Student: What is the target, and where does the antibody sit?

Tutor: It is a bacterial hydroperoxide reductase. The antibody Fv is modelled against loops and nearby helical residues that mix charged and hydrophobic side chains. All structures and binding changes here are computed predictions, not measurements.

Student: The target sequence is: MSLTVFRGTAKLMEGMAVECQSGDHRFVLDEPKELGGSDTGMNPIAATLCALGACQAIVASCYAKAKGIELEEYWVEVEGDLDVRGFQGDKTVKPGIQAIRCKSHVKAKNSRAEIEEFVKFVEETCPVGDTIKNSASISSEIVIEG

The starting antibody, numbered sequentially along each chain, is: VH: QVQLVQSGAEVKKPGSSVKVSCKASGYTSDYSYIHWVRQAPGQGLEWIGYIVASSGYTEYNQKFKDKATITADESTNTAYMELSSLRSEDTAVYYCARGVLQLAYWGQGTLVTVSS VL: DIQMTQSPSTLSASVGDRVTITCSASSSVNFLHWYQQKPGKAPKLLIYTNSRLESGVPARFSGSGSGTEFTLTISSLQPDDFATYYCHQSTGGRHTFGQGTKVEVK

Computed backbone of the complex, before any changes:
């Protein structure tokens, strides 16, 4: 078994702001004022979309040379549809993202067909994309601090 | 800084319609919900509904479902509310406001007077 | 829809008084907000999400409560605080205001 454990912690600070950490890297997630936060960082939904786009760009960076792609630029616009009423307490509304759309912007010295094939490979190889599309199991344990 | 500027006061006859505008300027976020709230003279605040500018989705207070129509033009950052079949009891100040959970930003209000 | 009932409807007070306004909901509310309104002006957000103080609002204002019972407190009333106050709930994307509480000079 060659499973590697990836780790993160998320600690609530003042208000809605959350300090996220993985190893020595930290960033803050929050909510916009419209959702009751202090707007000191992007919200978790936007961060999820950014993580998807980032994963695709990293995969592209890792594989361009091996796939014969003369890659000059790769960036991804990501949109997700979410109905905030689920979060607001409407039990008939799914609280999660309902649809995600990616638009990949590629500058490379290859044919359109080669670039399209590469983008498909990137999307299929992306761990974050696969996790969102084919959900992983989530289990939970509660530790009550004294 | 977000500012909401509404169109000017209107005097209307019973049976006519009116369209009030609300133009947003300053910082705009992806959470562009524009609400409409009415206040009849000497009375409290009543929520009418909102529009999500990016999708065109609307939600209404049932009381106003057949009275008010909320629209938006994302290219001009402007929301509109049209009131139809005006009656004297529709005389009120109409506010637009921006927010999702709370209404953090408010327009100056538009007085609509319905009289013969 | 969730109905919001404020009490009292009118409150006479003097500068320096501690003022308490209550808001009761017909069913449980997750998101409760308070607004101040002066004659001829738009409402101004004071407290959001039950107890969070809006930027620029004096610390003498505080909000408390959960479930169906909520309170706005002004610890020491100032001349600028004579106004009408409204509670507002936004649970489930449905919005309801209380009837208002007018705070006036004794």
């Amino acid at each position: 078994m060659s499973l590697t454990v990836f780790r993160g912690t998320a600690k609530l600070m003042e208000g809605m702001a959350v300090e996220c950490q993985s190893g020595d890297h930290r960033f803050v997630l929050d909510e916009p004022k419209e959702l009751g936060g202090s707007d000191t960082g992007m919200n978790p939904i936007a961060a999820t979309l950014c993580a998807l786009g980032a994963c695709q760009a990293i995969v592209a960076s890792c594989y361009a040379k091996a796939k014969g792609i003369e890659l000059e630029e790769y960036w991804v616009e990501v949109e997700g549809d979410l109905d905030v009423r689920g979060f607001q307490g409407d039990k008939t509304v799914k609280p999660g993202i309902q649809a995600i759309r990616c638009k990949s912007h590629v500058k490379a010295k290859n044919s359109r067909a080669e670039i399209e094939e590469f983008v498909k490979f990137v999307e299929e190889t992306c761990p974050v994309g696969d996790t969102i599309k084919n959900s992983a199991s989530i289990s939970s344990e509660i530790v009550i601090e004294g | 800084q977000v500012q909401l500027v509404q169109s000017g006061a209107e005097v209307k006859k019973p049976g006519s319609s009116v369209k009030v505008s609300c133009k947003a300027s300053g910082y705009t976020s992806d959470y562009s919900y524009i609400h409409w709230v009415r206040q009849a003279p000497g009375q409290g605040l009543e929520w009418i509904g909102y529009i999500v500018a990016s999708s065109g989705y609307t939600e209404y207070n049932q009381k106003f479902k057949d009275k008010a129509t909320i629209t938006a033009d994302e290219s001009t950052n402007t929301a509109y509310m049209e009131l139809s079949s005006l009656r004297s009891e529709d005389t009120a100040v109409y506010y637009c406001a921006r927010g999702v959970l709370q209404l953090a930003y408010w327009g100056q209000g538009t007085l609509v007077t319905v009289s013969s | 829809d969730i109905q919001m009932t404020q009490s009292p409807s009118t409150l006479s007070a003097s500068v320096g008084d501690r003022v308490t306004i209550t808001c009761s909901a017909s069913s449980s509310v997750n998101f409760l907000h308070w607004y101040q309104q002066k004659p001829g002006k738009a409402p101004k957000l004071l407290i959001y999400t039950n107890s969070r103080l809006e930027s620029g609002v004096p610390a003498r204002f505080s909000g408390s409560g959960s479930g169906t019972e909520f309170t706005l407190t002004i610890s020491s009333l100032q001349p600028d605080d004579f106004a009408t106050y409204y509670c507002h709930q936004s649970t489930g994307g449905r919005h309801t205001f209380g009837q208002g509480t007018k705070v006036e000079v004794k």

What happens with heavy-chain Y to S at position 57 and V to S at position 100?

Tutor: Predicted binding is greatly reduced. Originally, heavy-chain Y57 hydrogen-bonds to target R85, while V100 pairs its backbone with target E34 and nestles against L35 and V84. Serine probably covers that hydrophobic patch poorly, but the candidate has no reliable pose, and neither edit is isolated.

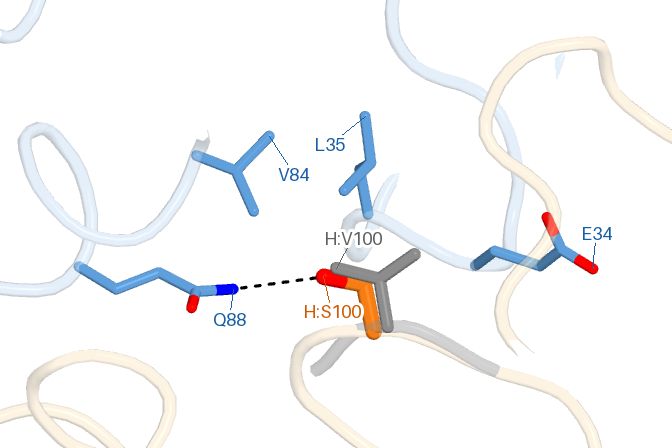
Heavy-chain V to S at position 100, with the old side chain gray, the new one orange, and target E34, L35, V84 and Q88 blue. In every panel, a dashed line is a polar contact in that particular model; the text counts only contacts that most of the models share.

Student: How about heavy-chain G to D at position 99 with light-chain G to A at position 93?

Tutor: This candidate is predicted to bind far worse. Heavy-chain G99 grazes target E34, and light-chain G93 grazes target R85 and Q88. The new contacts are uncertain, but aspartate could repel E34, and either loop may need glycine's compactness.

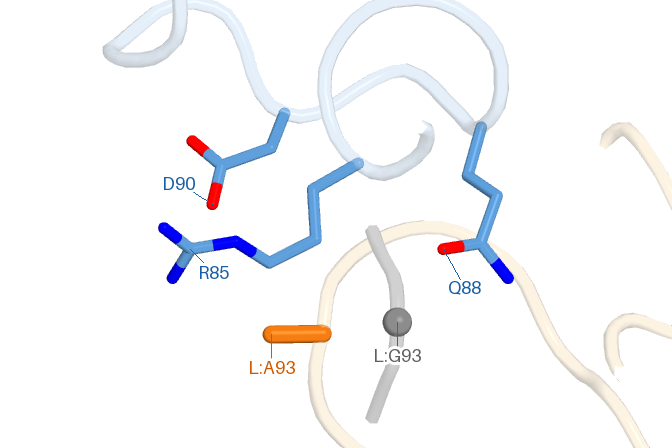
Light-chain G to A at position 93, beside target R85, Q88 and D90.

Student: And heavy-chain I to F at position 34 and S to Y at position 54, plus light-chain R to K at position 52?

Tutor: The predicted effect is negative. Neither original heavy-chain residue steadily touches the target, and light-chain R52 only brushes target G15, M16 and G36. With no dependable new pose, the contacts leave this loss unexplained.

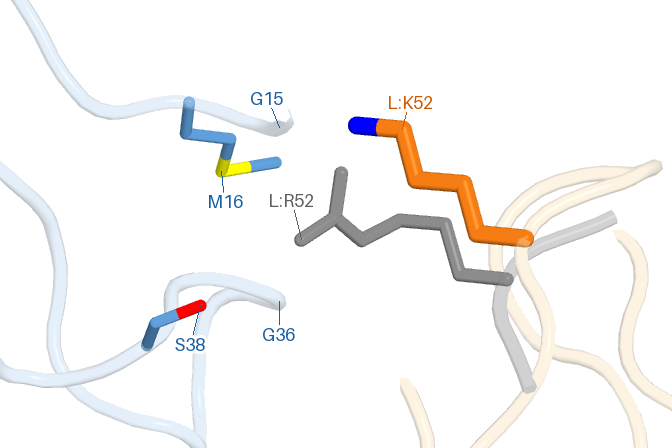
Light-chain R to K at position 52, near target G15, M16 and G36.

Student: What about heavy-chain Y to L at position 31 and V to W at position 100?

Tutor: Predicted binding is sharply reduced. Heavy-chain Y31 lies against target P32 and L35 and hydrogen-bonds to N43, a bond leucine's side chain cannot make. Tryptophan may be too bulky where V100 meets target L35 and V84. Both reasons are inferences, as the candidate's placement is uncertain.

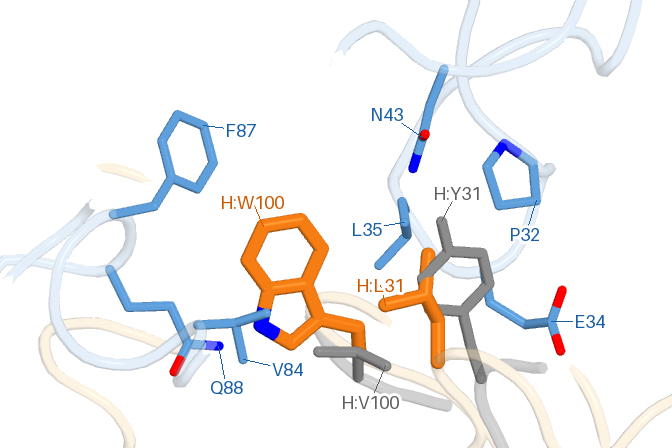
Heavy-chain Y to L at position 31 and V to W at position 100, among target P32, L35, N43 and V84.

Student: What do heavy-chain S to F at position 29 and Q to K at position 102 do?

Tutor: Their predicted effect is strongly negative. Heavy-chain S29 hydrogen-bonds to target E34, and Q102 to the backbone of target K33. No trustworthy pose emerges, but phenylalanine lacks serine's hydroxyl, and lysine could be repelled by K33.

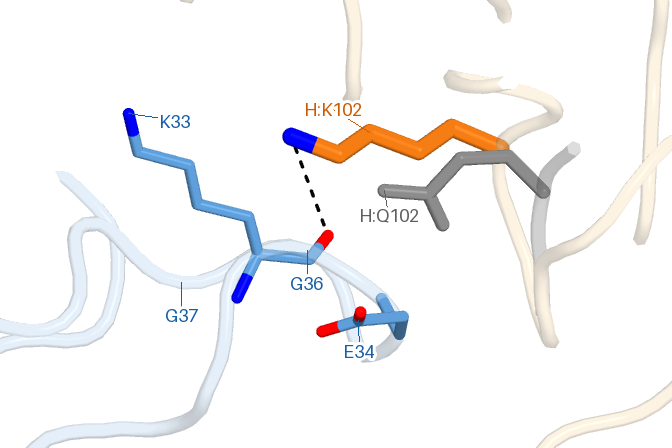
Heavy-chain Q to K at position 102, beside target K33, E34 and G36.

Student: And heavy-chain Y to Q at position 27 with R to N at position 98?

Tutor: Predicted binding is essentially unchanged, so the start remains the working design. Position 27 loses a faint contact with target D39, and position 98 loses its salt bridge to target E34. Heavy-chain Y31 gains packing against target N43, so the bridge may be dispensable or compensated for.

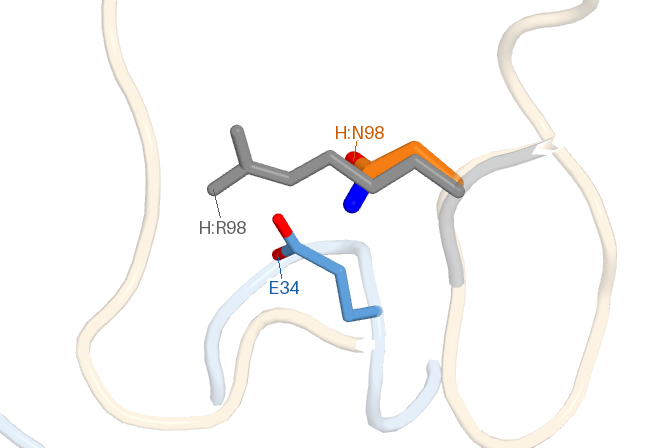
Heavy-chain R to N at position 98, with target E34.

Student: How does heavy-chain A to V at position 104 fare with light-chain S to T at position 51?

Tutor: Predicted binding is improved, and both edits enter the working design. Heavy-chain A104 has no lasting target contact, whereas valine just reaches target K33 and E34. Light-chain position 51 makes no steady contact either way. Valine may fill a small gap, though it cannot take sole credit.

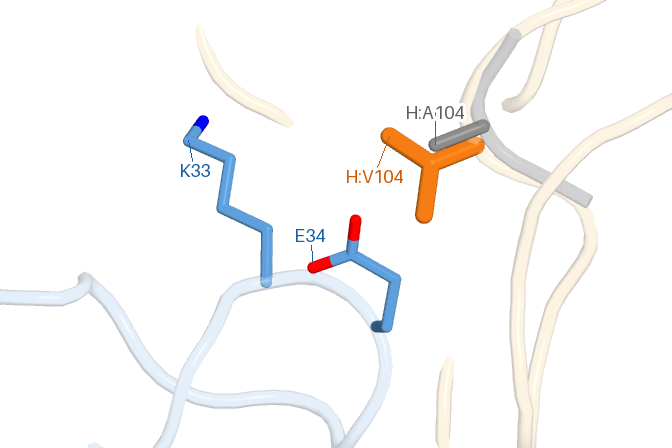
Heavy-chain A to V at position 104, near target K33 and E34.

Student: What about heavy-chain Y to I at position 57 and V to I at position 104, with light-chain G to F at position 92?

Tutor: The predicted effect is roughly neutral, and the edits are not kept. Heavy-chain I57 gives up the hydrogen bond to target R85, while I104 rests more fully on target K33 and E34. Light-chain F92 keeps the backbone bond to target Q88 and adds packing against G89 and D90. Gains and losses may cancel.

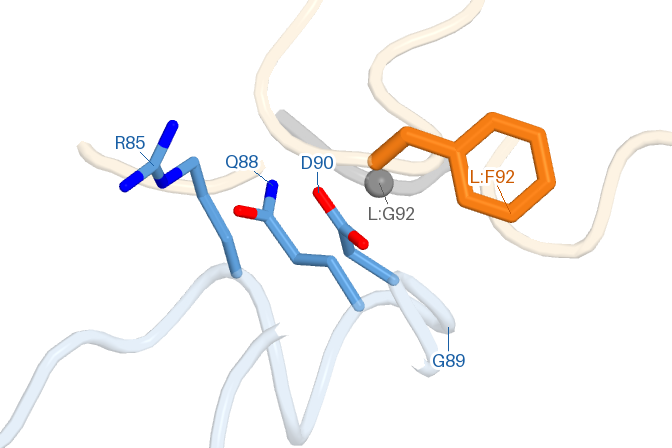
Light-chain G to F at position 92, beside target Q88, G89 and D90.

Student: And heavy-chain D to Y at position 30 with Y to D at position 57?

Tutor: This candidate is predicted to bind better and becomes the working design. Heavy-chain D30 has no stable contact, but tyrosine lies against target P32, N43 and A46 and hydrogen-bonds to the N43 backbone. Nearby, heavy-chain Y27 engages target D39 and heavy-chain S29 meets target P32. This broader footprint plausibly outweighs losing position 57's bond to target R85 and light-chain packing against target F87 and M16.

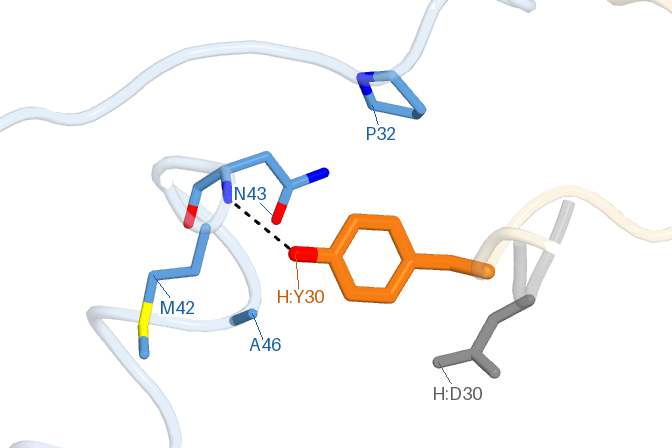
Heavy-chain D to Y at position 30, with target P32, M42, N43 and A46.

Student: What follows from heavy-chain T to I at position 28 and light-chain N to A at position 50?

Tutor: Predicted binding is about unchanged, so the working design stands. Neither position holds a target contact before or after. Heavy-chain Y30 gains a hydrogen bond to target N43 but loses packing against A46, and heavy-chain Y27 loses packing against target D39.

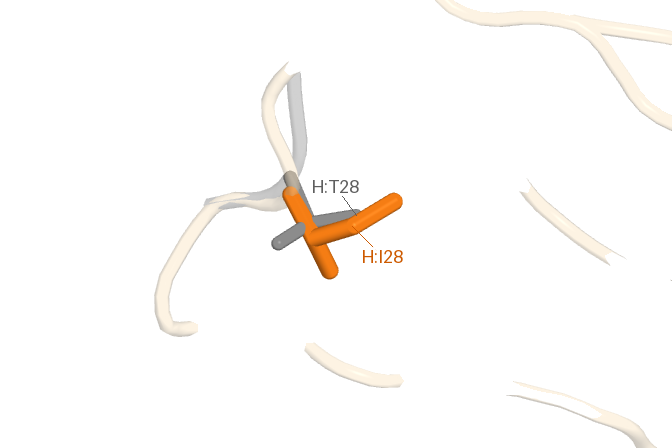
Heavy-chain T to I at position 28, with no target residue close enough to draw.

Student: How about heavy-chain V to R at position 104 and light-chain G to K at position 92?

Tutor: There is a large negative predicted effect. Heavy-chain V104 skims target K33 and E34, and light-chain G92 bonds backbone to backbone with target Q88. The new arrangement is unresolved, but added positive charge near target K33 and R85 may be unfavorable.

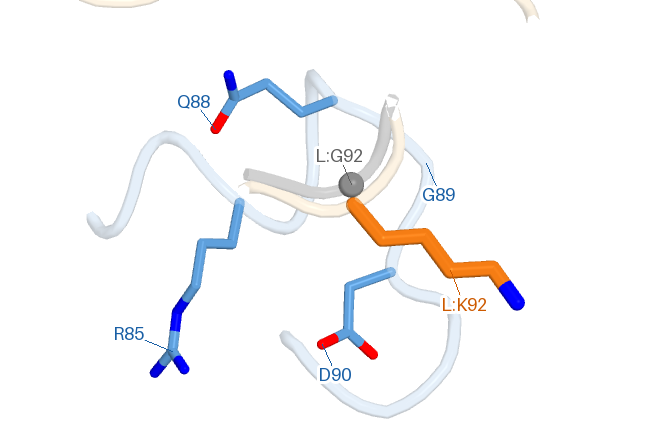
Light-chain G to K at position 92, near target R85, Q88 and D90.

Student: And heavy-chain Y to D at position 33 with light-chain G to R at position 92?

Tutor: The pair is predicted to bind much worse. Heavy-chain Y33 lightly touches target V84, a poor neighbor for charged aspartate, and arginine might disturb light-chain G92's backbone bond to target Q88. Without a credible pose, either could be responsible.

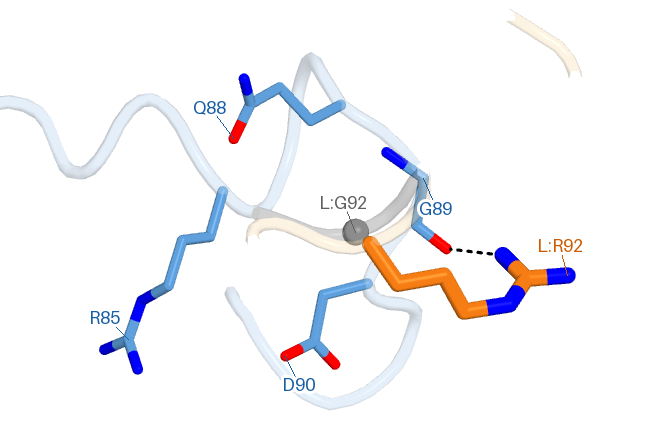
Light-chain G to R at position 92, beside target R85, Q88 and D90.

Student: What about heavy-chain G to K at position 99 and V to N at position 100?

Tutor: Predicted binding is greatly reduced. Heavy-chain G99 lies by target E34, while V100 covers target L35 and V84 and hydrogen-bonds through its backbone to E34 and Q88. The new contacts are unclear, but lysine may crowd the loop, and polar asparagine seems ill suited to that patch.

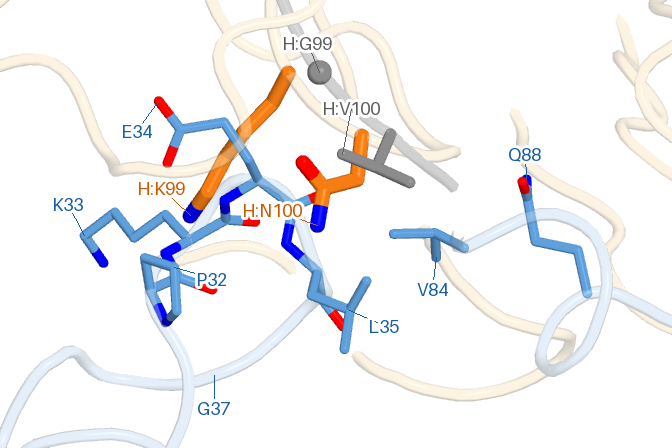
Heavy-chain G to K at position 99 and V to N at position 100, overlaid on the working design's pose near target E34, L35 and V84.

Student: And heavy-chain Y to N at position 30 with G to T at position 99?

Tutor: The predicted effect is strongly negative. Asparagine probably cannot reproduce tyrosine's packing against target P32, N43 and A46, and branched threonine may not fit where glycine grazes target E34. The pose is too uncertain to confirm either idea.

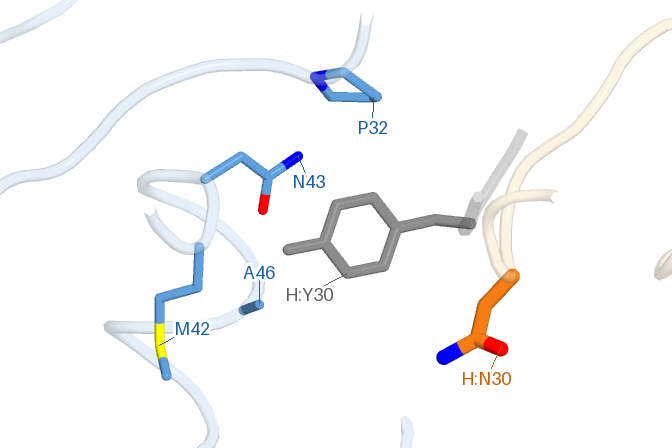
Heavy-chain Y to N at position 30, overlaid on the working design's pose near target P32, N43 and A46.

Student: What happens with heavy-chain V to I at position 52 and A to M at position 53, plus light-chain N to A at position 50?

Tutor: Predicted binding is improved, and all three join the working design. None steadily contacts the target before or after. Elsewhere, light-chain F31 and R52 gain packing against target F87 and G15 respectively, and light-chain E54 gains a salt bridge to target K33. The benefit may be indirect, through loop positioning.

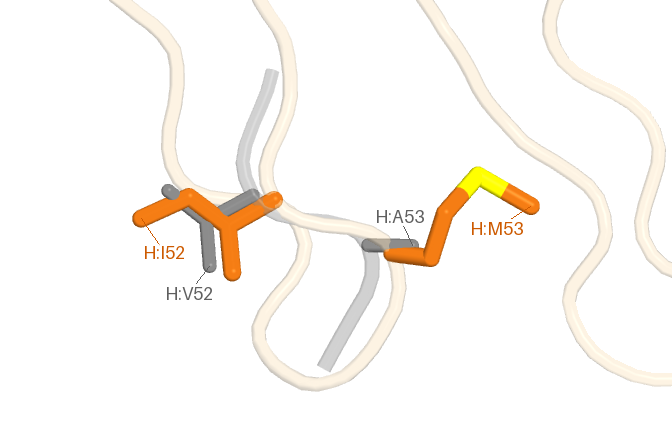
Heavy-chain V to I at position 52 and A to M at position 53, with no target residue close enough to draw.

Student: And heavy-chain V to S at position 104 with light-chain R to N at position 52?

Tutor: This candidate is predicted to bind worse and is set aside. Heavy-chain V104 rests against target K33, which serine only brushes, and light-chain N52 loses arginine's contact with target G15. The lost packing plausibly explains the decline.

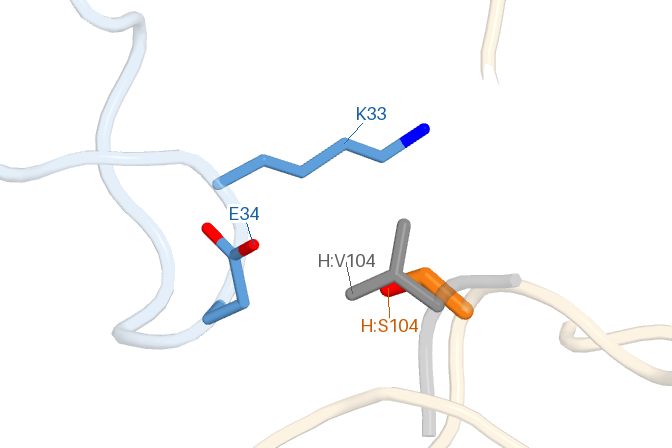
Heavy-chain V to S at position 104, near target K33 and E34.

Student: Which design comes out best overall?

Tutor: The last working design: VH: QVQLVQSGAEVKKPGSSVKVSCKASGYTSYYSYIHWVRQAPGQGLEWIGYIIMSSGDTEYNQKFKDKATITADESTNTAYMELSSLRSEDTAVYYCARGVLQLVYWGQGTLVTVSS VL: DIQMTQSPSTLSASVGDRVTITCSASSSVNFLHWYQQKPGKAPKLLIYTATRLESGVPARFSGSGSGTEFTLTISSLQPDDFATYYCHQSTGGRHTFGQGTKVEVK

It carries heavy-chain Y30, I52, M53, D57 and V104, with light-chain A50 and T51. It is predicted to bind far better than the start, with moderate confidence in the modelled interface.

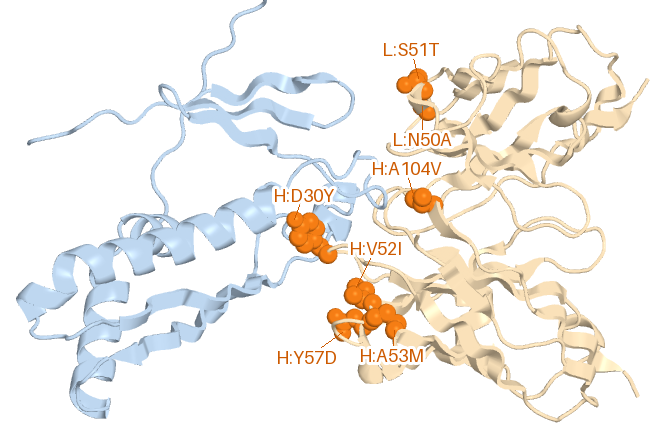
The whole final complex, with the target pale blue, the binder pale orange, and side chains that differ from the start as orange spheres.

Student: So what does this target want from a binder?

Tutor: The predictions favor medium-sized hydrophobic residues at heavy-chain 100 and 101, covering target L35, V84 and F87 while their backbones bond to E34. They favor tyrosines at heavy-chain 30 and 31 around target P32 and N43, and a modest aliphatic residue at heavy-chain 104 beside target K33.

Polar contacts surround that core. Heavy-chain S29 and Q102 hydrogen-bond to target E34 and K33 respectively, and the light-chain backbone at 90 and 92 holds target Q88. Acidic heavy-chain E59 pairs with target R85, as light-chain E54 does with target K33.

The predictions disfavor replacing heavy-chain G99, making heavy-chain 100 polar or bulky, and adding positive charge at heavy-chain 102 or 104 or light-chain 92. Each warning is inferred from edits made in combination.